The target is Protein yippee-like, a eukaryotic protein.

Target sequence: MAPRGGTAQAEQHARTFRSYLPMGVRTYSCIHCRAHLADHHQLISKSFQGSQGRAYLFNSVVNVGCGPAEERVLLTGLHAVADIYCESCKTTLGWKYEHAFETSQKYKEGKYIIEVAHMVKENCWE

Starting nanobody binder (both chains are numbered sequentially): QVQLVESGGGLVQVGGSLRLSCVVSGSTFEDASAGWYRQAPGKRREMVADIGIFGDTKYAGSVKGRFTISRDNAKKTSYLQMNNVKPEDTGVYYCRLIHERLYWGQGTQVTVSS

Every structure and outcome here is a computer prediction, not a laboratory measurement.

## Mutant 1

Q: The binder's A32 (CDR1) grazes the target's I44 and S45, F54 (CDR2) rests against H40, L43 and W125, and R101 (CDR3) meets T76 and Y107. Is A32G/F54L/R101Y predicted to bind more strongly than the starting design, or more weakly?

A: Far more weakly, with no reliable placement on the target. A floppier CDR1, a lost aromatic ring or a lost charge could each be responsible.

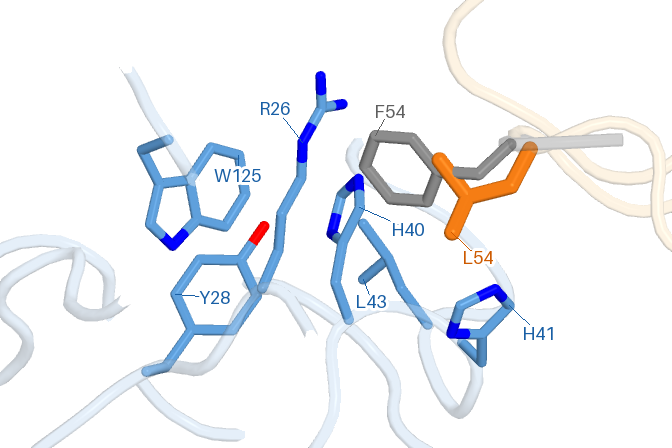
F54L beside the target's H40, L43 and W125, with the old side chain gray, the new one orange and target residues blue. In every panel, a dashed line is a polar contact in that particular model; a bond that most other predictions lack is treated as absent in the text.

## Mutant 2

Q: The binder's D31 (CDR1) pairs backbones with the target's K46 and forms a salt bridge with its R54, while R101 and L102 (CDR3) contact the target's Y107. What is the expected outcome of D31T/R101I/L102F?

A: Binding is likely much impaired, and no dependable pose emerges. Threonine cannot form the salt bridge, but the CDR3 swaps may matter too.

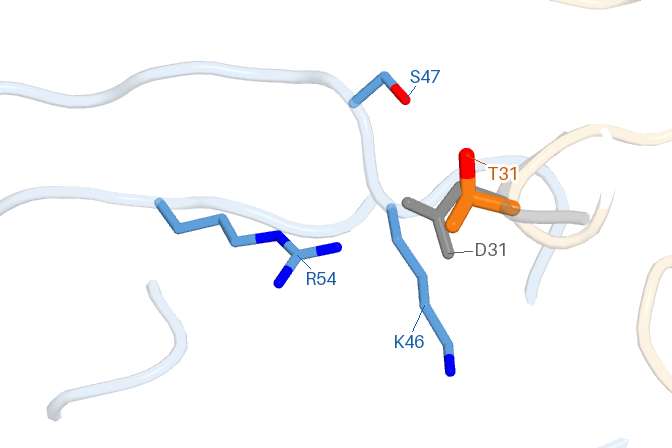
D31T overlaid on the earlier pose, near the target's K46 and R54.

## Mutant 3

Q: The binder's D31 engages the target's K46 and R54, its F54 covers H40, L43 and W125, and D56 (CDR2) touches H41. True or false: D31Y/F54L/D56S is predicted to cost binding?

A: True, and heavily. The complex is too uncertain to read. Two acids and the phenyl ring go together, so no single swap can be blamed.

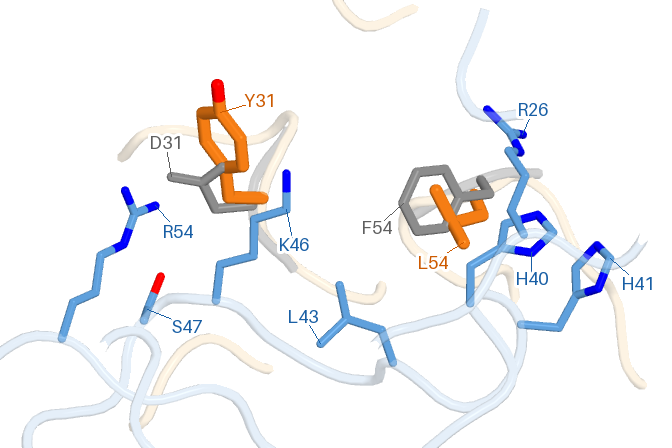
D31Y/F54L overlaid on the earlier pose, by the target's H40, L43, K46 and R54.

## Mutant 4

Q: Beside D31 and its salt bridge, the binder's I53 (CDR2) lies against the target's L43, S45 and K46, and L102 against Y107. Is the binder modelled as weaker or stronger with D31Q/I53Q/L102I?

A: Much weaker, with no convincing pose. Glutamine removes the charge at 31 and puts a polar group by the target's greasy L43; either might hurt, as might reshaping 102.

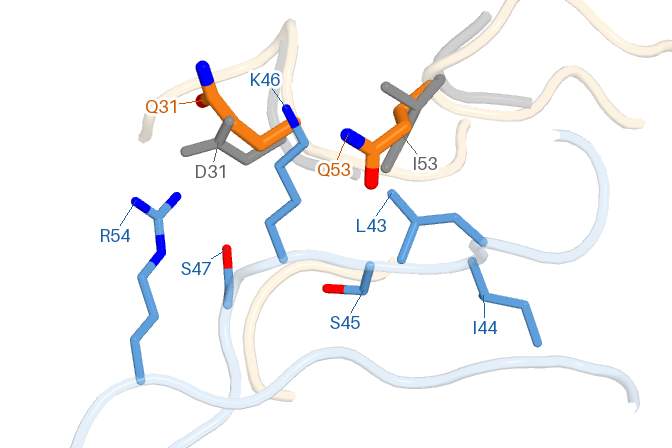
D31Q/I53Q overlaid on the earlier pose, near the target's L43, K46 and R54.

## Mutant 5

Q: The binder's F54 sets its ring against the target's H40, L43 and W125. Is F54R predicted to be deleterious?

A: Yes, severely. This swap alone leaves the binding mode unresolved. The patch probably favors an uncharged ring over a flexible, charged chain that is costly to remove from water.

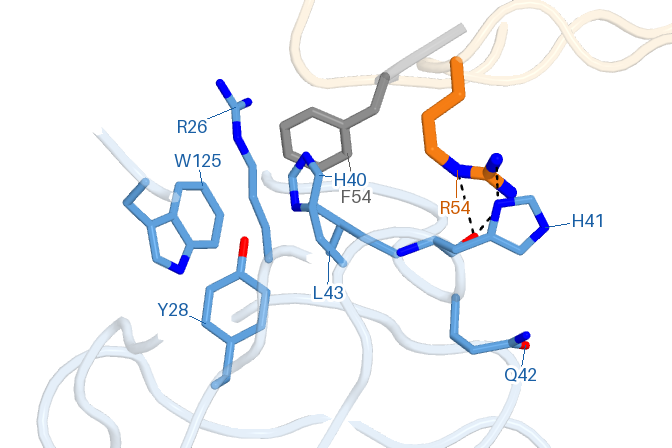
F54R among the target's H40, L43 and W125.

## Mutant 6

Q: The binder's T28 (CDR1) brushes the target's S47, F54 occupies the L43 patch, and E100 (CDR3) touches F48 and makes backbone hydrogen bonds involving Y107 and K108. What happens to predicted binding with T28N/F54H/E100R?

A: It probably deteriorates sharply, and no trustworthy pose is found. A positive charge near the target's K108 and a smaller, more polar ring at 54 are both plausible causes.

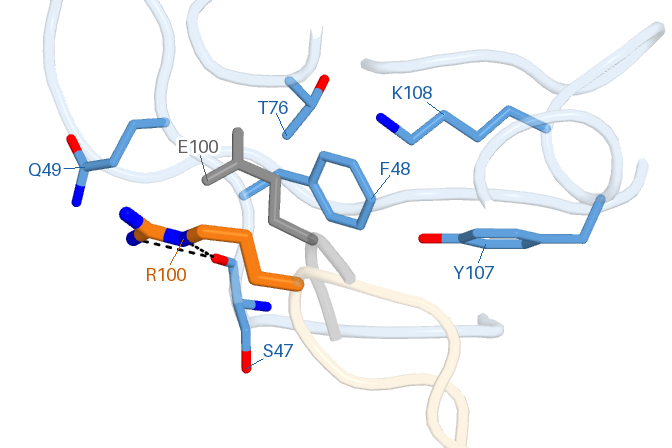
E100R near the target's F48, Y107 and K108.

## Mutant 7

Q: The binder's I98 (CDR3) nestles against the target's I44 and Y107, with a backbone hydrogen bond to S45. Which better describes I98S in the prediction, a stronger binder or a weaker one?

A: A far weaker one, without a settled pose. Small, polar serine presumably cannot replace isoleucine's hydrophobic contact with those side chains.

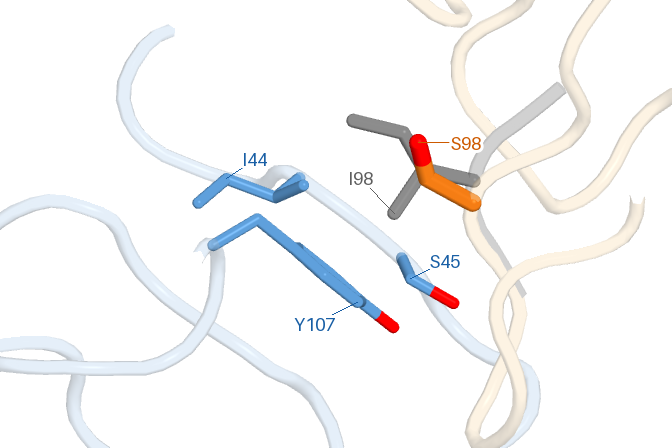
I98S beside the target's I44, S45 and Y107.

## Mutant 8

Q: The binder's I53 touches the target's L43, S45 and K46. What outcome is expected for I53V?

A: Binding is likely comparable, and the swap is not kept. Valine reaches only L43, while the binder's E100 gains a hydrogen bond to the target's Q49 backbone. The L43 contact may be the part that matters.

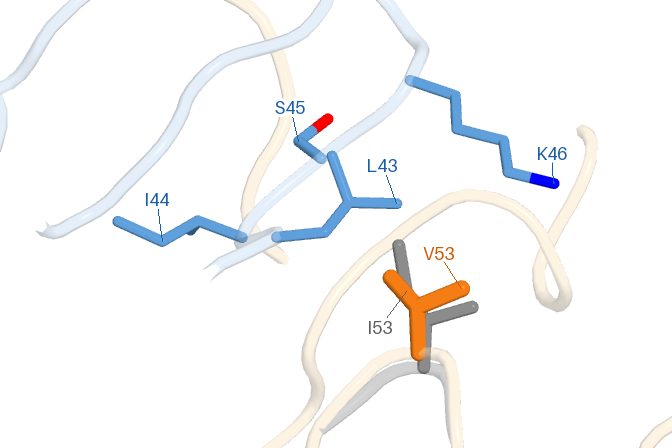
I53V next to the target's L43, S45 and K46.

## Mutant 9

Q: The binder's S33 (CDR1) hydrogen-bonds to the backbone of the target's I44 through both main chain and side chain. True or false: S33P would cost predicted binding?

A: True, a great deal. Proline touches I44 and S45 but has neither an amide hydrogen nor a hydroxyl, which probably explains the loss. CDR2 also loses contact with the target's H41, S45 and W125, and new CDR3 bonds to S47 and Q49 do not compensate.

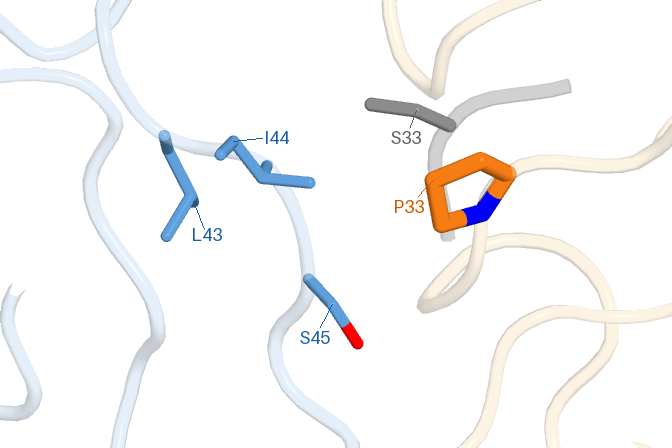
S33P against the target's I44 and S45.

## Mutant 10

Q: The binder's D56 touches the target's H41, E100 meets F48, Y107 and K108, and L102 leans on Y107. Is the computed binding weaker or stronger with D56S/E100N/L102W?

A: Far weaker, and the pose is unreliable. Tryptophan may crowd Y107, or the lost negative charges may matter; this mutant cannot separate them.

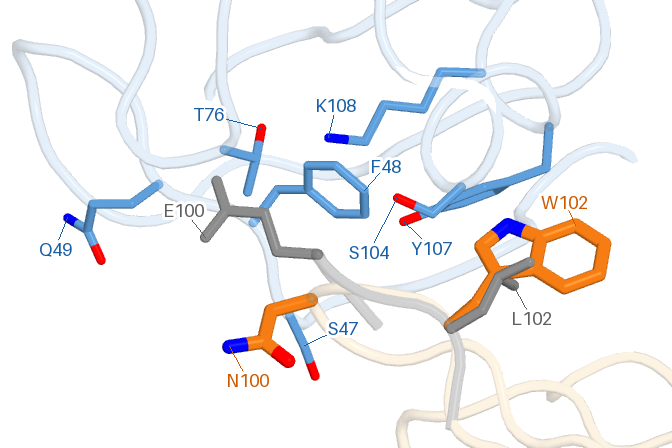
E100N/L102W overlaid on the earlier pose, near the target's F48, Y107 and K108.

## Mutant 11

Q: The binder's L102 sits against the target's Y107, a helix residue. Is L102P expected to be deleterious?

A: Yes, strongly, with no credible complex. Proline shortens the hydrophobic side chain and restricts the backbone, so it may both loosen this contact and distort CDR3.

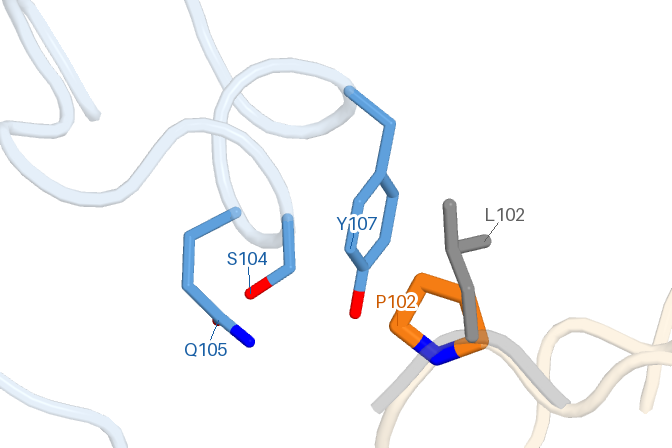
L102P overlaid on the earlier pose, by the target's S104 and Y107.

## Mutant 12

Q: The binder's H99 (CDR3) touches and hydrogen-bonds to the target's S47, and has a backbone hydrogen bond with Y107. What happens to modelled binding with H99A?

A: It probably improves, making this the best design so far. A99 takes over from I98 the backbone bond to the target's S45. E100 shifts from F48 to S47, and L102 replaces it in bonding to Y107. Removing the bulky ring may let CDR3 settle more comfortably. H99A is carried forward.

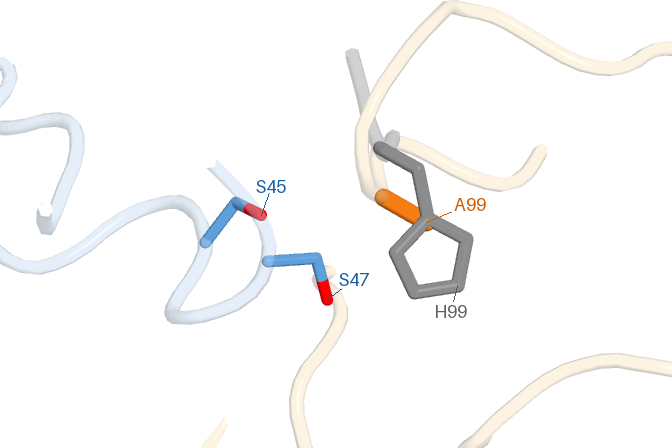
H99A near the target's S45 and S47.

## Mutant 13

Q: In the H99A design, F54 covers the target's H40, L43 and W125, I98 contacts I44 and Y107, and R101 just skims Y107. Is F54H/I98Y/R101M predicted to be stronger or weaker than the best design so far?

A: Much weaker. The binder's H54 hydrogen-bonds to the target's H40 backbone and touches H41, but leaves L43 and W125. Y98 keeps Y107 but loses I44, and M101 only grazes L75 and T76. The lost hydrophobic contacts probably outweigh the new bonds.

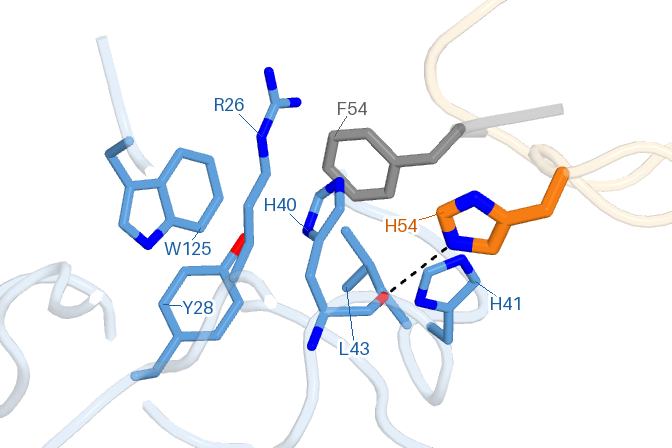
F54H by the target's H40, H41, L43 and W125.

## Mutant 14

Q: The binder's D31 engages the target's K46 and R54, I53 meets L43, S45 and K46, and L102 touches and bonds to Y107. What is expected of D31Y/I53L/L102M against the H99A design?

A: Binding is likely impaired. Y31 keeps the backbone pairing with K46 but merely rests against the target's R54. L53 loses S45, and M102 touches Y107 without the hydrogen bond. The missing salt bridge is a plausible contributor, though it is not isolated.

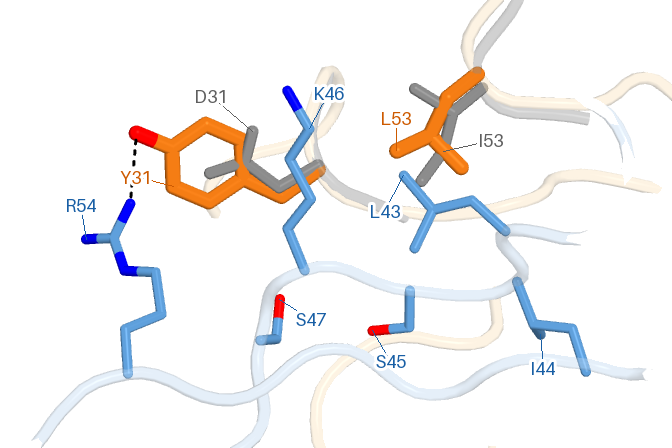
D31Y/I53L beside the target's L43, K46 and R54.

## Mutant 15

Q: The binder's D31 pairs with the target's K46 and R54, A99 bonds to S45 through the backbone, and E100 touches S47. True or false: D31E/A99I/E100G is predicted to cost the H99A design binding?

A: True, by a wide margin. Yet E31 keeps the salt bridge, and all three new residues contact the target's S47, so the contacts explain little. Renewed bulk at 99 or glycine's flexibility may unsettle CDR3.

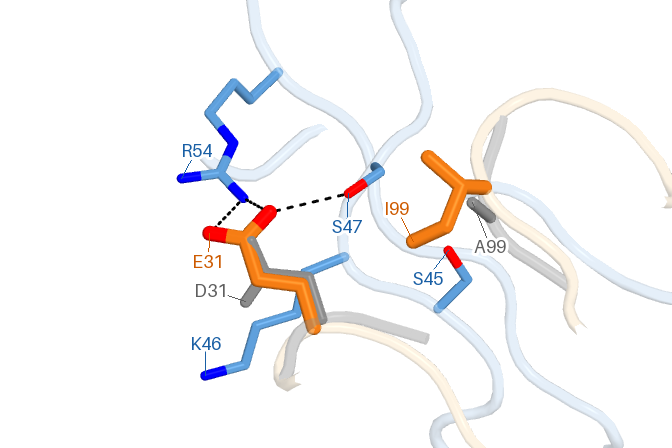
D31E/A99I near the target's K46, S47 and R54.

## Mutant 16

Q: In the H99A design, the binder's E100 lies against the target's S47. Is predicted binding weaker or stronger with E100S?

A: Weaker. S100 gives up S47 and makes a backbone hydrogen bond with the target's Y107, while the binder's L102 loses its own. The S47 contact or the negative charge may be worth keeping.

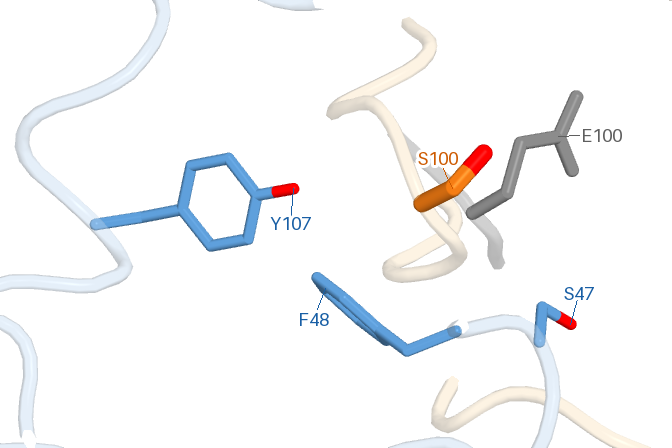
E100S near the target's S47, F48 and Y107.

## Mutant 17

Q: The binder's I53 touches the target's L43, S45 and K46, F54 covers H40, L43 and W125, and E100 meets S47. Is I53V/F54Y/E100D predicted to be deleterious to the H99A design?

A: No, it is predicted to be advantageous, and all three swaps are kept. Y54 retains the ring's contacts and adds hydrogen bonds to the target's Y28 and K46. V53 holds L43, and D100 keeps both the charge and S47. Since I53V alone was neutral in the starting design, the new hydroxyl is an appealing explanation, but F54Y is never tested apart from the other swaps.

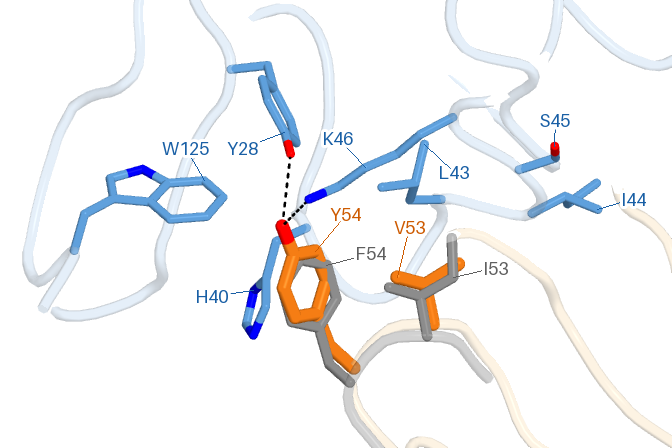
I53V/F54Y among the target's Y28, H40, L43, K46 and W125.

## What this target wants

The overall best design carries I53V/F54Y/H99A/E100D. It has a confidently modelled interface and is predicted to bind far better than the start.

Final sequence: QVQLVESGGGLVQVGGSLRLSCVVSGSTFEDASAGWYRQAPGKRREMVADIGVYGDTKYAGSVKGRFTISRDNAKKTSYLQMNNVKPEDTGVYYCRLIADRLYWGQGTQVTVSS

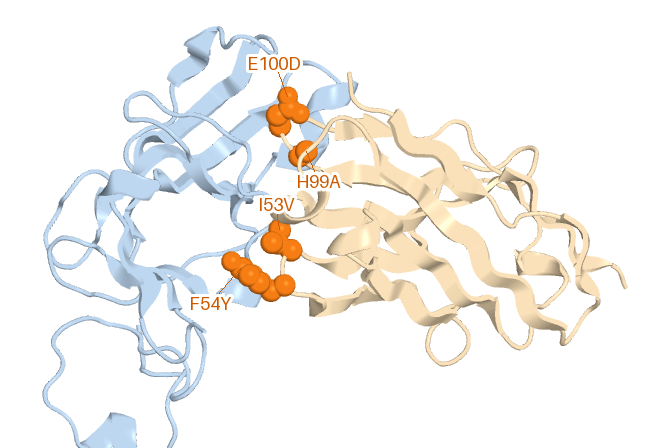
The whole final complex, with the target pale blue, the binder pale orange and the changed side chains as orange spheres.

The predictions favor a binder that grips the target's L43 to S47 loop while covering Y107. In CDR1, they favor serine at 33 to bond with the target's I44 backbone, and aspartate at 31 to pair with its K46 backbone and R54 side chain.

In CDR2, they favor isoleucine or valine at 53 against the target's L43, and an uncharged aromatic ring at 54 over H40, L43 and W125. Tyrosine there also reaches the target's Y28 and K46. In CDR3, they favor isoleucine at 98 against the target's I44 and Y107, little bulk at 99, an acid at 100 beside S47, and leucine at 102 on Y107.

They disfavor proline at binder positions 33 and 102, arginine at 54, and serine at 98 or 100. Leucine or histidine at 54 and replacements for D31 or D56 also fare poorly, but only alongside other swaps, so those warnings are less certain.